# Mutating a minibinder against a DNA-binding protein

The surface in question is a set of β-strands and adjoining loops on a DNA-binding protein, where aromatic and aliphatic side chains lie among charged ones. The binder is an 82-residue minibinder. Every structure and binding effect described here is computed, not measured.

Target sequence: MKYRVGNVQLVCPCCQNDTFDKDYRQLNTRGATLFGLDWANRDATILICRQCSYISWFMKEPEAVR

Starting binder: SLEYKRRLADMQQPYVSELFELIIRELAERGELEGALRIISVLFDKNGIWSVTADVNGQLFVGVDKSIREAFSQTMRKVRAN

Backbone model:
Amino acid sequence: MKYRVGNVQLVCPCCQNDTFDKDYRQLNTRGATLFGLDWANRDATILICRQCSYISWFMKEPEAVR
Amino acid sequence: SLEYKRRLADMQQPYVSELFELIIRELAERGELEGALRIISVLFDKNGIWSVTADVNGQLFVGVDKSIREAFSQTMRKVRAN
């Protein structure tokens, strides 16, 4: 699957491949307690490059590109 | 392998979790939480360099440093200059 953030389509910083597997990791951040419920126990999104397995971490989920 | 990829993510997660808490605190103190700024990636490379990327209205800003806090600070300085 290809992904974008805003108008920028994502490529792997290591190998320039543009397809990724998406997964999530639960973060126990205290920021949600201090600064808003939208961040409470929010999952980070990870994109795993299908070619080289490099992992990119995102606080907001990238959009899938059709 | 998928198991290898999951193990890498698990190893990185505590560091990323601590960083995200610092980022959320900084953004909230500046009144920028949930605004036009989004942190889209945090990377740690083989040379021990952190790279923090922010998206502001479709424009990307990157800070880099051996210190994760300094990398984030560079990113924010670039955002503020624009």
């Amino acid at each position: 699957m290809k992904y974008r953030v805003g108008n920028v389509q994502l490529v792997c910083p290591c190998c320039q491949n543009d397809t990724f597997d998406k997964d999530y990791r639960q973060l126990n951040t205290r920021g949600a307690t201090l600064f808003g419920l939208d961040w409470a126990n929010r999952d980070a999104t990870i994109l795993i490059c299908r070619q080289c397995s490099y992992i990119s971490w995102f606080m907001k989920e990238p959009e899938a590109v059709r | 392998s998928l198991e290898y990829k999951r193990r890498l993510a698990d190893m990185q997660q505590p560091y990323v979790s601590e960083l995200f808490e610092l980022i959320i605190r900084e953004l909230a103190e500046r009144g920028e939480l949930e605004g036009a700024l989004r942190i889209i990636s945090v990377l740690f490379d083989k040379n021990g360099i952190w790279s923090v990327t922010a998206d502001v209205n479709g424009q990307l800003f990157v800070g880099v440093d051996k210190s994760i806090r300094e990398a984030f600070s560079q990113t924010m300085r670039k955002v503020r200059a624009n």

Each step mutates the parent, the best design so far. Residues belong to the binder unless marked as the target's.

Step 1. The predicted effect of Val16→Ala on binding, judged against the parent, is about neutral. The mutation trims two methyl groups from helix 1. Neither design has a reliable placement on the target, so contacts cannot be compared, and the starting design remains the parent.

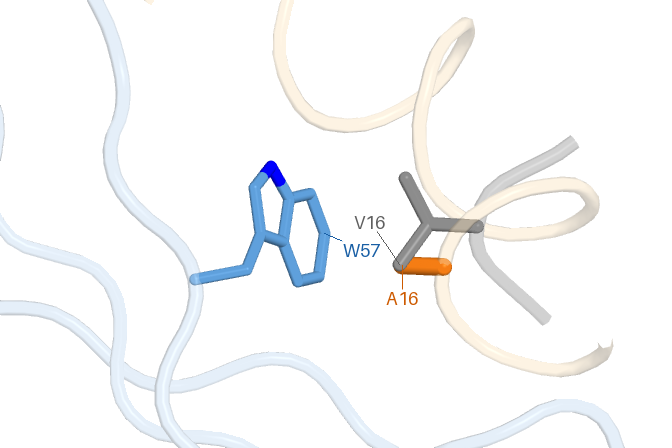
Val16→Ala beside target Trp57, with the old side chain gray, the new one orange and the target blue. The close-ups each come from a single predicted structure, whose polar contacts are dashed; the text follows the consensus of the predictions, so the two can differ.

Step 2. The Phe20→Thr, Glu21→Trp, Ile40→Met form of the binder is predicted to grip the target less tightly. Helix 1 loses one aromatic side chain and gains another, while strand 1 loses a β-branched residue. No dependable pose explains the decline.

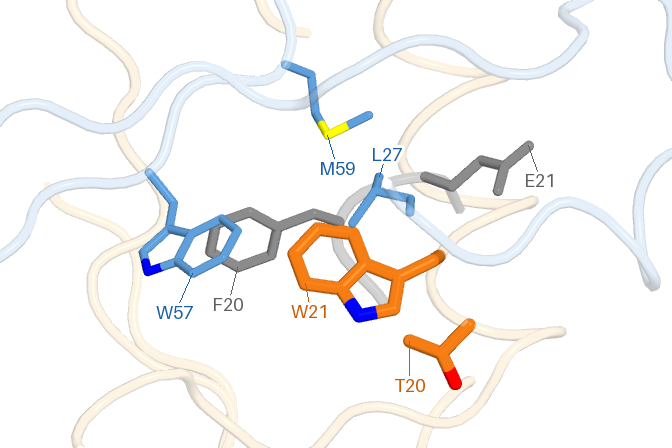
Phe20→Thr and Glu21→Trp with target Leu27, Trp57 and Met59.

Step 3. Combining Arg6→Leu, Ser17→Ala and Leu60→Pro weakens modelled binding. Two polar side chains leave helix 1, and proline, lacking an amide hydrogen, may disturb strand 3. The binder's position stays uncertain.

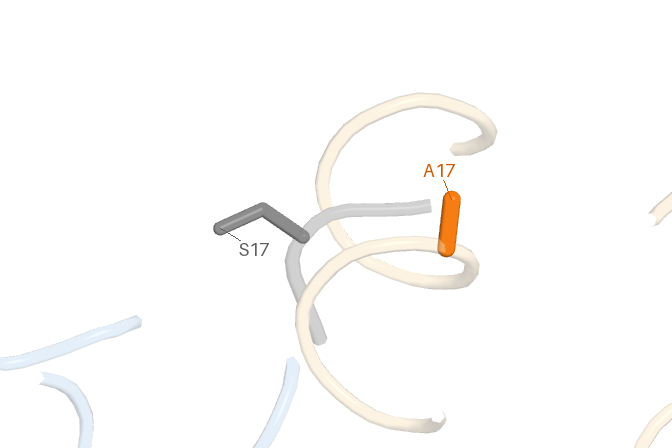
Ser17→Ala, with no target residue near enough to draw.

Step 4. Should the binder carry Ala9→Gly, Leu33→Phe and Leu43→Lys, its affinity is expected to fall. These put flexibility in helix 1, a ring in a loop and a charge on strand 1. There are no trustworthy contacts to interpret.

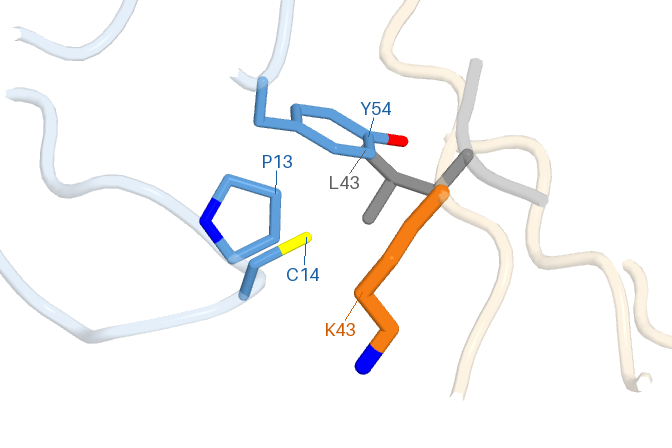
Leu43→Lys with target Pro13, Cys14 and Tyr54.

Step 5. In the Gln13→Phe, Ser17→Tyr, Ile40→Val variant, the binder's computed hold is weaker. Adding two rings a turn apart on helix 1 and shortening a strand 1 side chain leaves the docking unresolved.

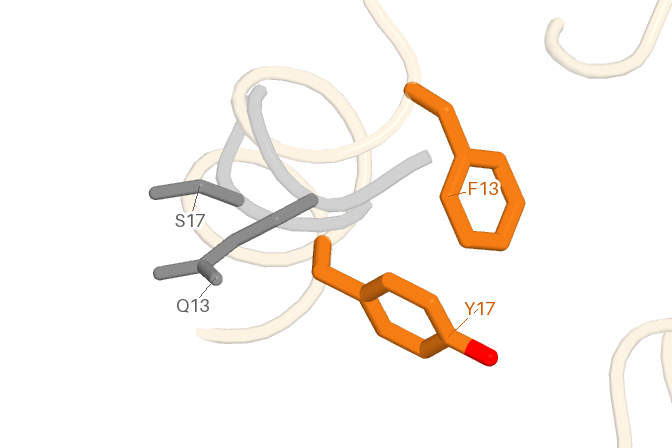
Gln13→Phe and Ser17→Tyr, with no target residue in drawing range.

Step 6. The effect of Ile23→Trp on predicted binding is a reduction. The bulky indole may fit poorly on helix 1, though no settled pose supports that inference.

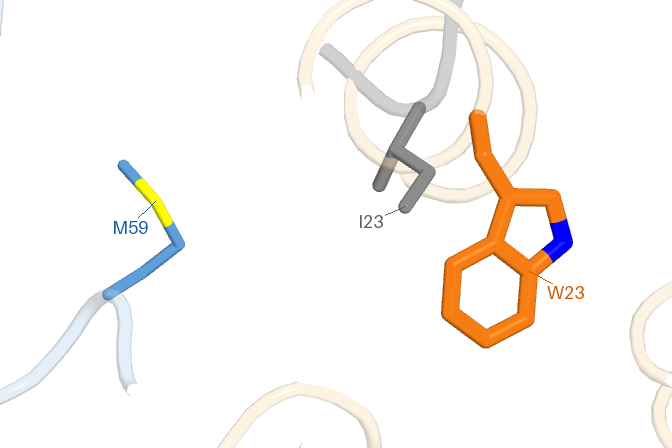
Ile23→Trp with target Met59.

Step 7. The Arg25→Leu, Arg38→Gln, Asp55→Pro form is modelled as gripping less tightly. Helix 1 and strand 1 each lose a positive charge, and proline may strain strand 2. Contacts again offer no explanation, and the starting design is still the parent.

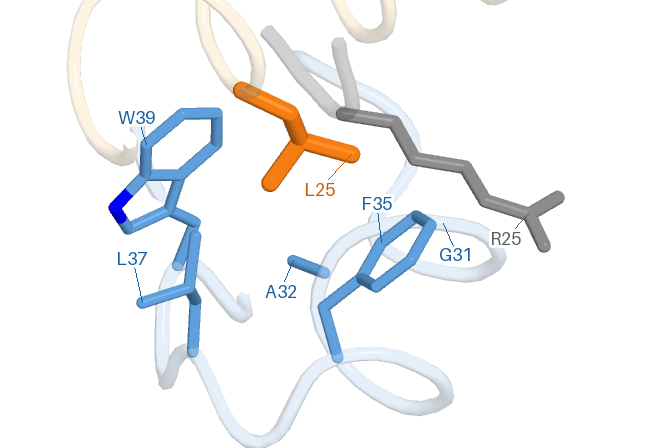
Arg25→Leu with target Ala32, Phe35, Leu37 and Trp39.

Step 8. Combining Gln13→Met, Glu18→Lys and Ser73→Ala greatly improves predicted binding. A well-defined pose appears, with Met13 on helix 1 lying against target Arg25 and Trp57. Its flexible, nonpolar chain plausibly suits the indole and the arginine's aliphatic stem. Lys18 on helix 1 and Ala73 on helix 2 make no consistent target contact, but could act indirectly, so the gain belongs to the set. All three carry forward.

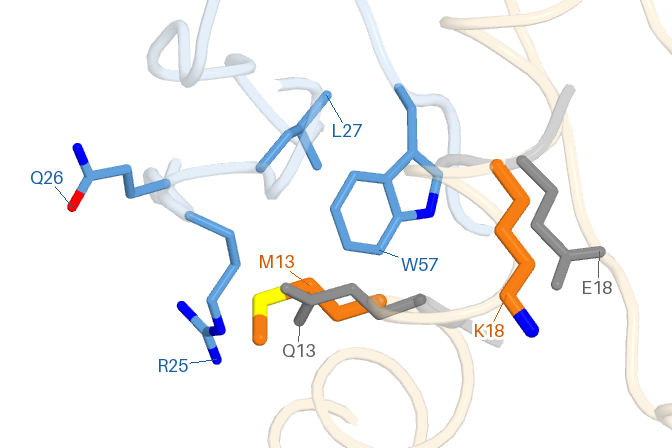
Gln13→Met and Glu18→Lys with target Arg25, Gln26, Leu27 and Trp57.

Step 9. Should the binder carry Arg6→Leu, Met13→Gln and Ser17→Ala, its affinity is predicted to fall sharply. In the parent, Arg6 forms a salt bridge with target Asp23, Met13 meets target Arg25 and Trp57, and Ser17 hydrogen-bonds to the backbone of target Asn28. The variant has no reliable pose, and the cost cannot be divided among these helix 1 mutations.

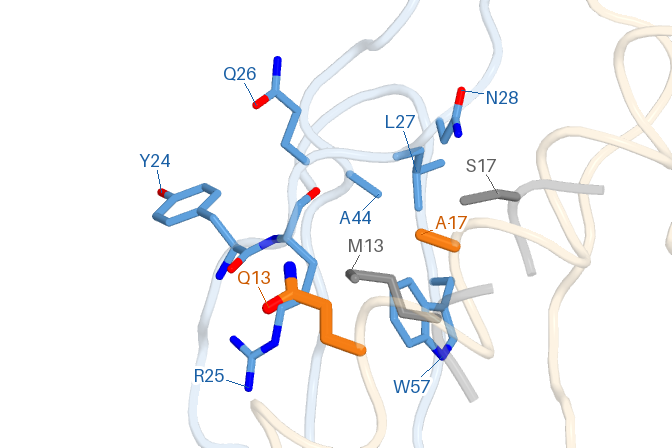
Met13→Gln and Ser17→Ala with target Arg25, Leu27, Asn28 and Trp57.

Step 10. In the Lys5→Met, Ala9→Gly, Ile24→Phe variant, the modelled hold is far weaker. Along the parent's helix 1, Lys5 rests on target Ile48 and hydrogen-bonds to the backbone of target Cys49, Arg50 and Cys52. Ala9 grazes the target's strands, and Ile24 meets target Ala32, Phe35 and Trp39. The docking becomes uncertain, perhaps because methionine lacks lysine's hydrogen-bond donor, glycine loosens the helix, or phenylalanine crowds its neighbours.

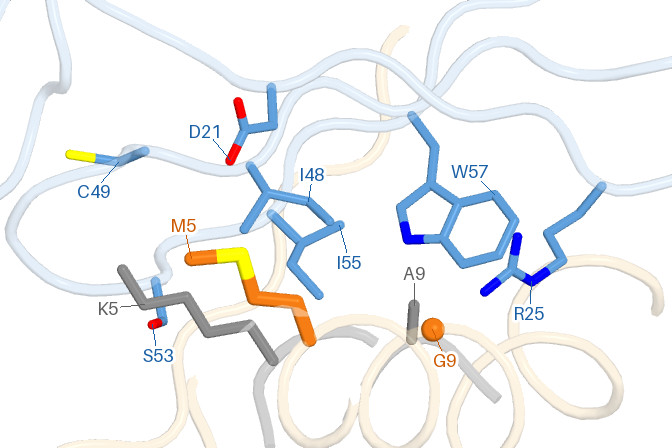
Lys5→Met and Ala9→Gly with target Ile48, Cys49, Ile55 and Trp57.

Step 11. The computed effect of Ile40→Leu on binding is a large reduction. Ile40 on strand 1 pairs backbone to backbone with target Trp57, whereas the variant has no definite placement. Leucine could make the same bond, so that contact does not explain the loss. Isoleucine's particular shape may support the strand, which would fit the poorer Met40 and Val40 variants, although both carry other mutations.

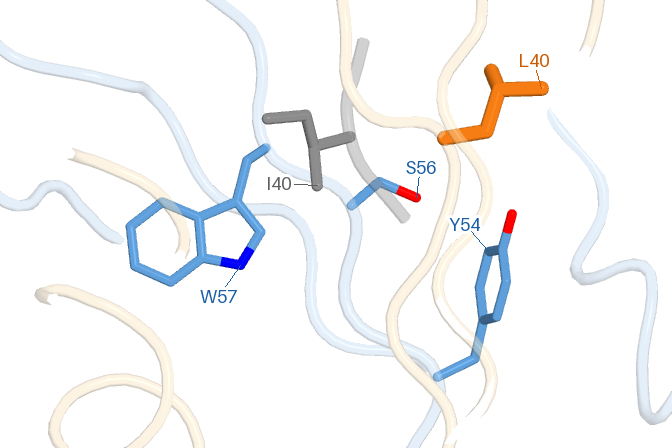
Ile40→Leu with target Tyr54, Ser56 and Trp57.

Step 12. The Val16→Pro form is predicted to grip far less tightly. Val16 sits against target Trp57, and with proline no convincing pose remains. Alanine is tolerated here in the starting design, so a disrupted helix 1 seems a likelier cause than lost bulk, though the backgrounds differ.

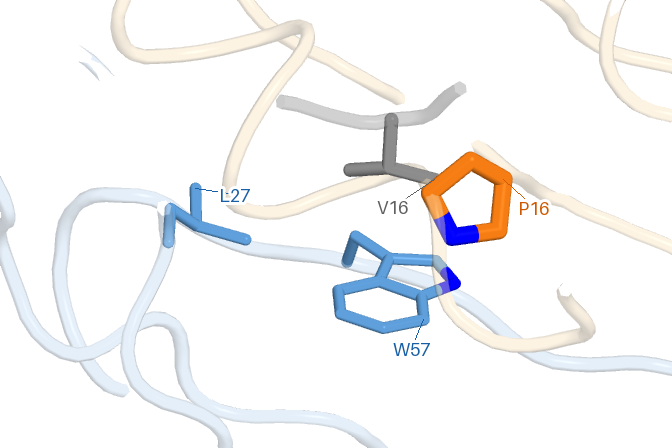
Val16→Pro with target Leu27 and Trp57.

Step 13. Ile24→Glu improves modelled binding. This helix 1 position gives up nonpolar contact with target Ala32, Phe35 and Trp39 for a salt bridge with target Arg42. Ser17 shifts its packing from target Asn28 to target Leu27, Glu21 leaves target Gly31, and binder Arg25 leaves target Phe35. The charge pair and accompanying adjustment appear to outweigh the lost packing. Glu24 joins the parent.

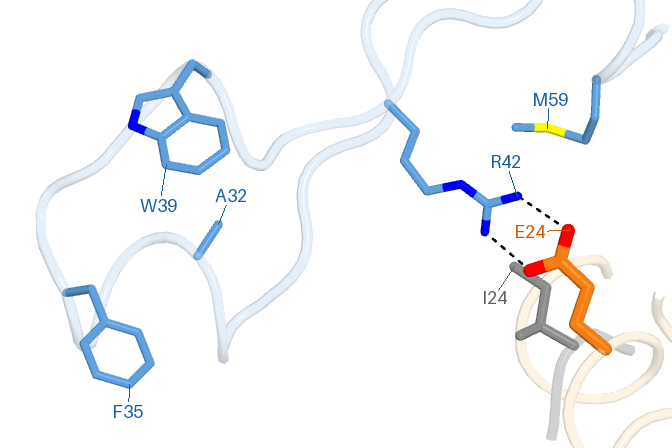
Ile24→Glu with target Ala32, Phe35, Trp39 and Arg42.

Step 14. Should the binder carry Met13→Arg, Arg38→Ile and Thr75→Val, its predicted affinity will hold roughly steady. Arg13 keeps the packing against target Arg25 and Trp57 and adds a hydrogen bond to the backbone of target Gln26. On strand 1, Ile38 removes a positive charge near target Arg42, but loses contact with target Met59 and only brushes target Trp57 and Phe58. Position 75 on helix 2 stays out of steady contact. Glu21 gains packing with target Arg30, and Leu43 with target Ser53. Gains and losses may cancel, and the parent is retained.

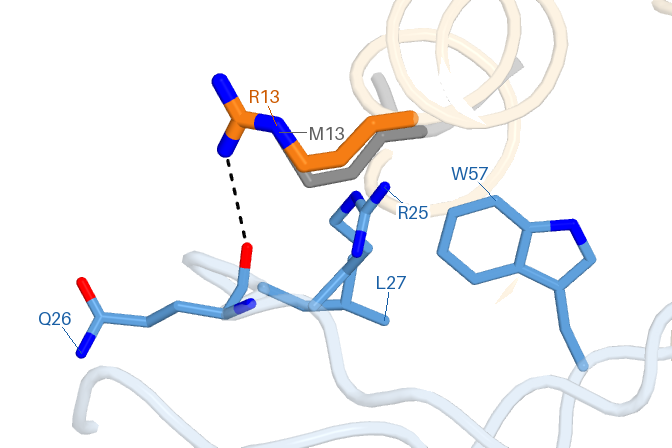
Met13→Arg with target Arg25, Gln26, Leu27 and Trp57.

Step 15. In the Leu8→Gln, Glu21→Phe, Leu37→Ile variant, the computed hold is much weaker. On helix 1, position 8 stays marginal, while Phe21 trades target Thr29 for target Phe35 and Trp39. Loop residue 37, formerly packed against target Val5, now scarcely reaches it. Ala9 and Ser41 gain some packing, but Met13 leaves target Arg25, and hydrogen bonds vanish between Ser41 and target Tyr54 and between the Phe44 backbone and target Ser53. Together the mutations may pull the interface out of alignment.

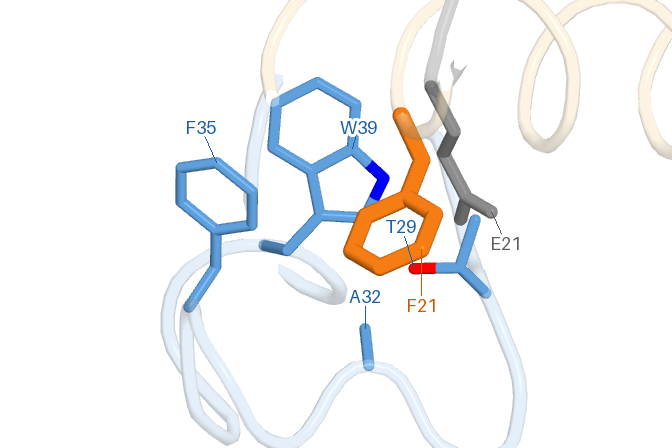
Glu21→Phe with target Thr29, Ala32, Phe35 and Trp39.

Step 16. The effect of Leu43→Ser on predicted binding is a steep reduction. Leu43 on strand 1 nestles against target Cys14 and Tyr54, while the variant cannot be placed reliably. Serine is probably too small and polar to cover this patch.

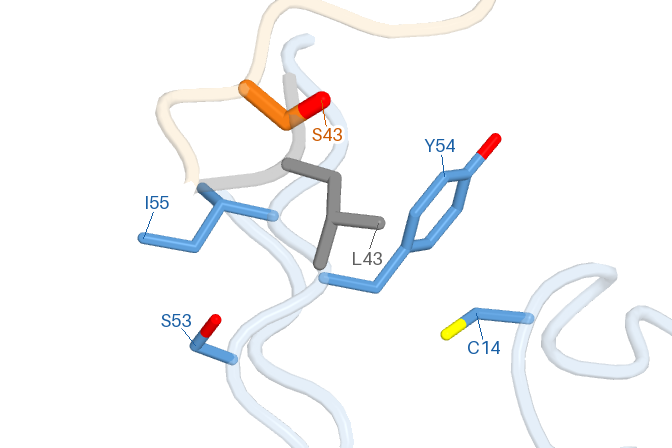
Leu43→Ser with target Cys14, Ser53, Tyr54 and Ile55.

The best design comes from step 13. It carries Gln13→Met, Glu18→Lys, Ile24→Glu and Ser73→Ala, and is predicted to bind far better than the start.

Final binder: SLEYKRRLADMQMPYVSKLFELIERELAERGELEGALRIISVLFDKNGIWSVTADVNGQLFVGVDKSIREAFAQTMRKVRAN

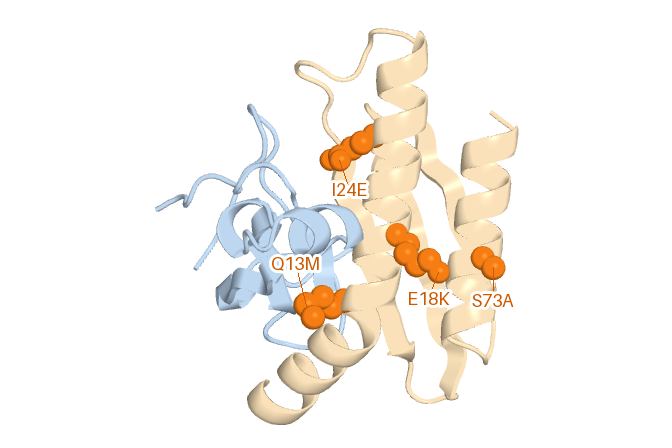
The final complex, with the target pale blue, the binder pale orange and the mutated side chains as orange spheres.

The predictions favor a helix and a strand that meet around target Trp57. On the helix, they favor a long, flexible side chain at 13, methionine or possibly arginine, with nonpolar Val16 and Phe20 beside the same indole. Complementary charges flank this core: Arg6 for target Asp23, Asp10 for target Arg25 and Glu24 for target Arg42, of which only the last is tested alone. Lys5 donates hydrogen bonds to the target's backbone.

On the strand, they favor backbone pairing of Ile40 and Val42 with target Trp57 and Ile55, a hydrogen-bonding Ser41, and a sizeable hydrophobic residue at 43. They argue against proline at 16, serine at 43 and even the conservative leucine at 40, and give no sign that reaching for target Phe35 and Trp39 pays.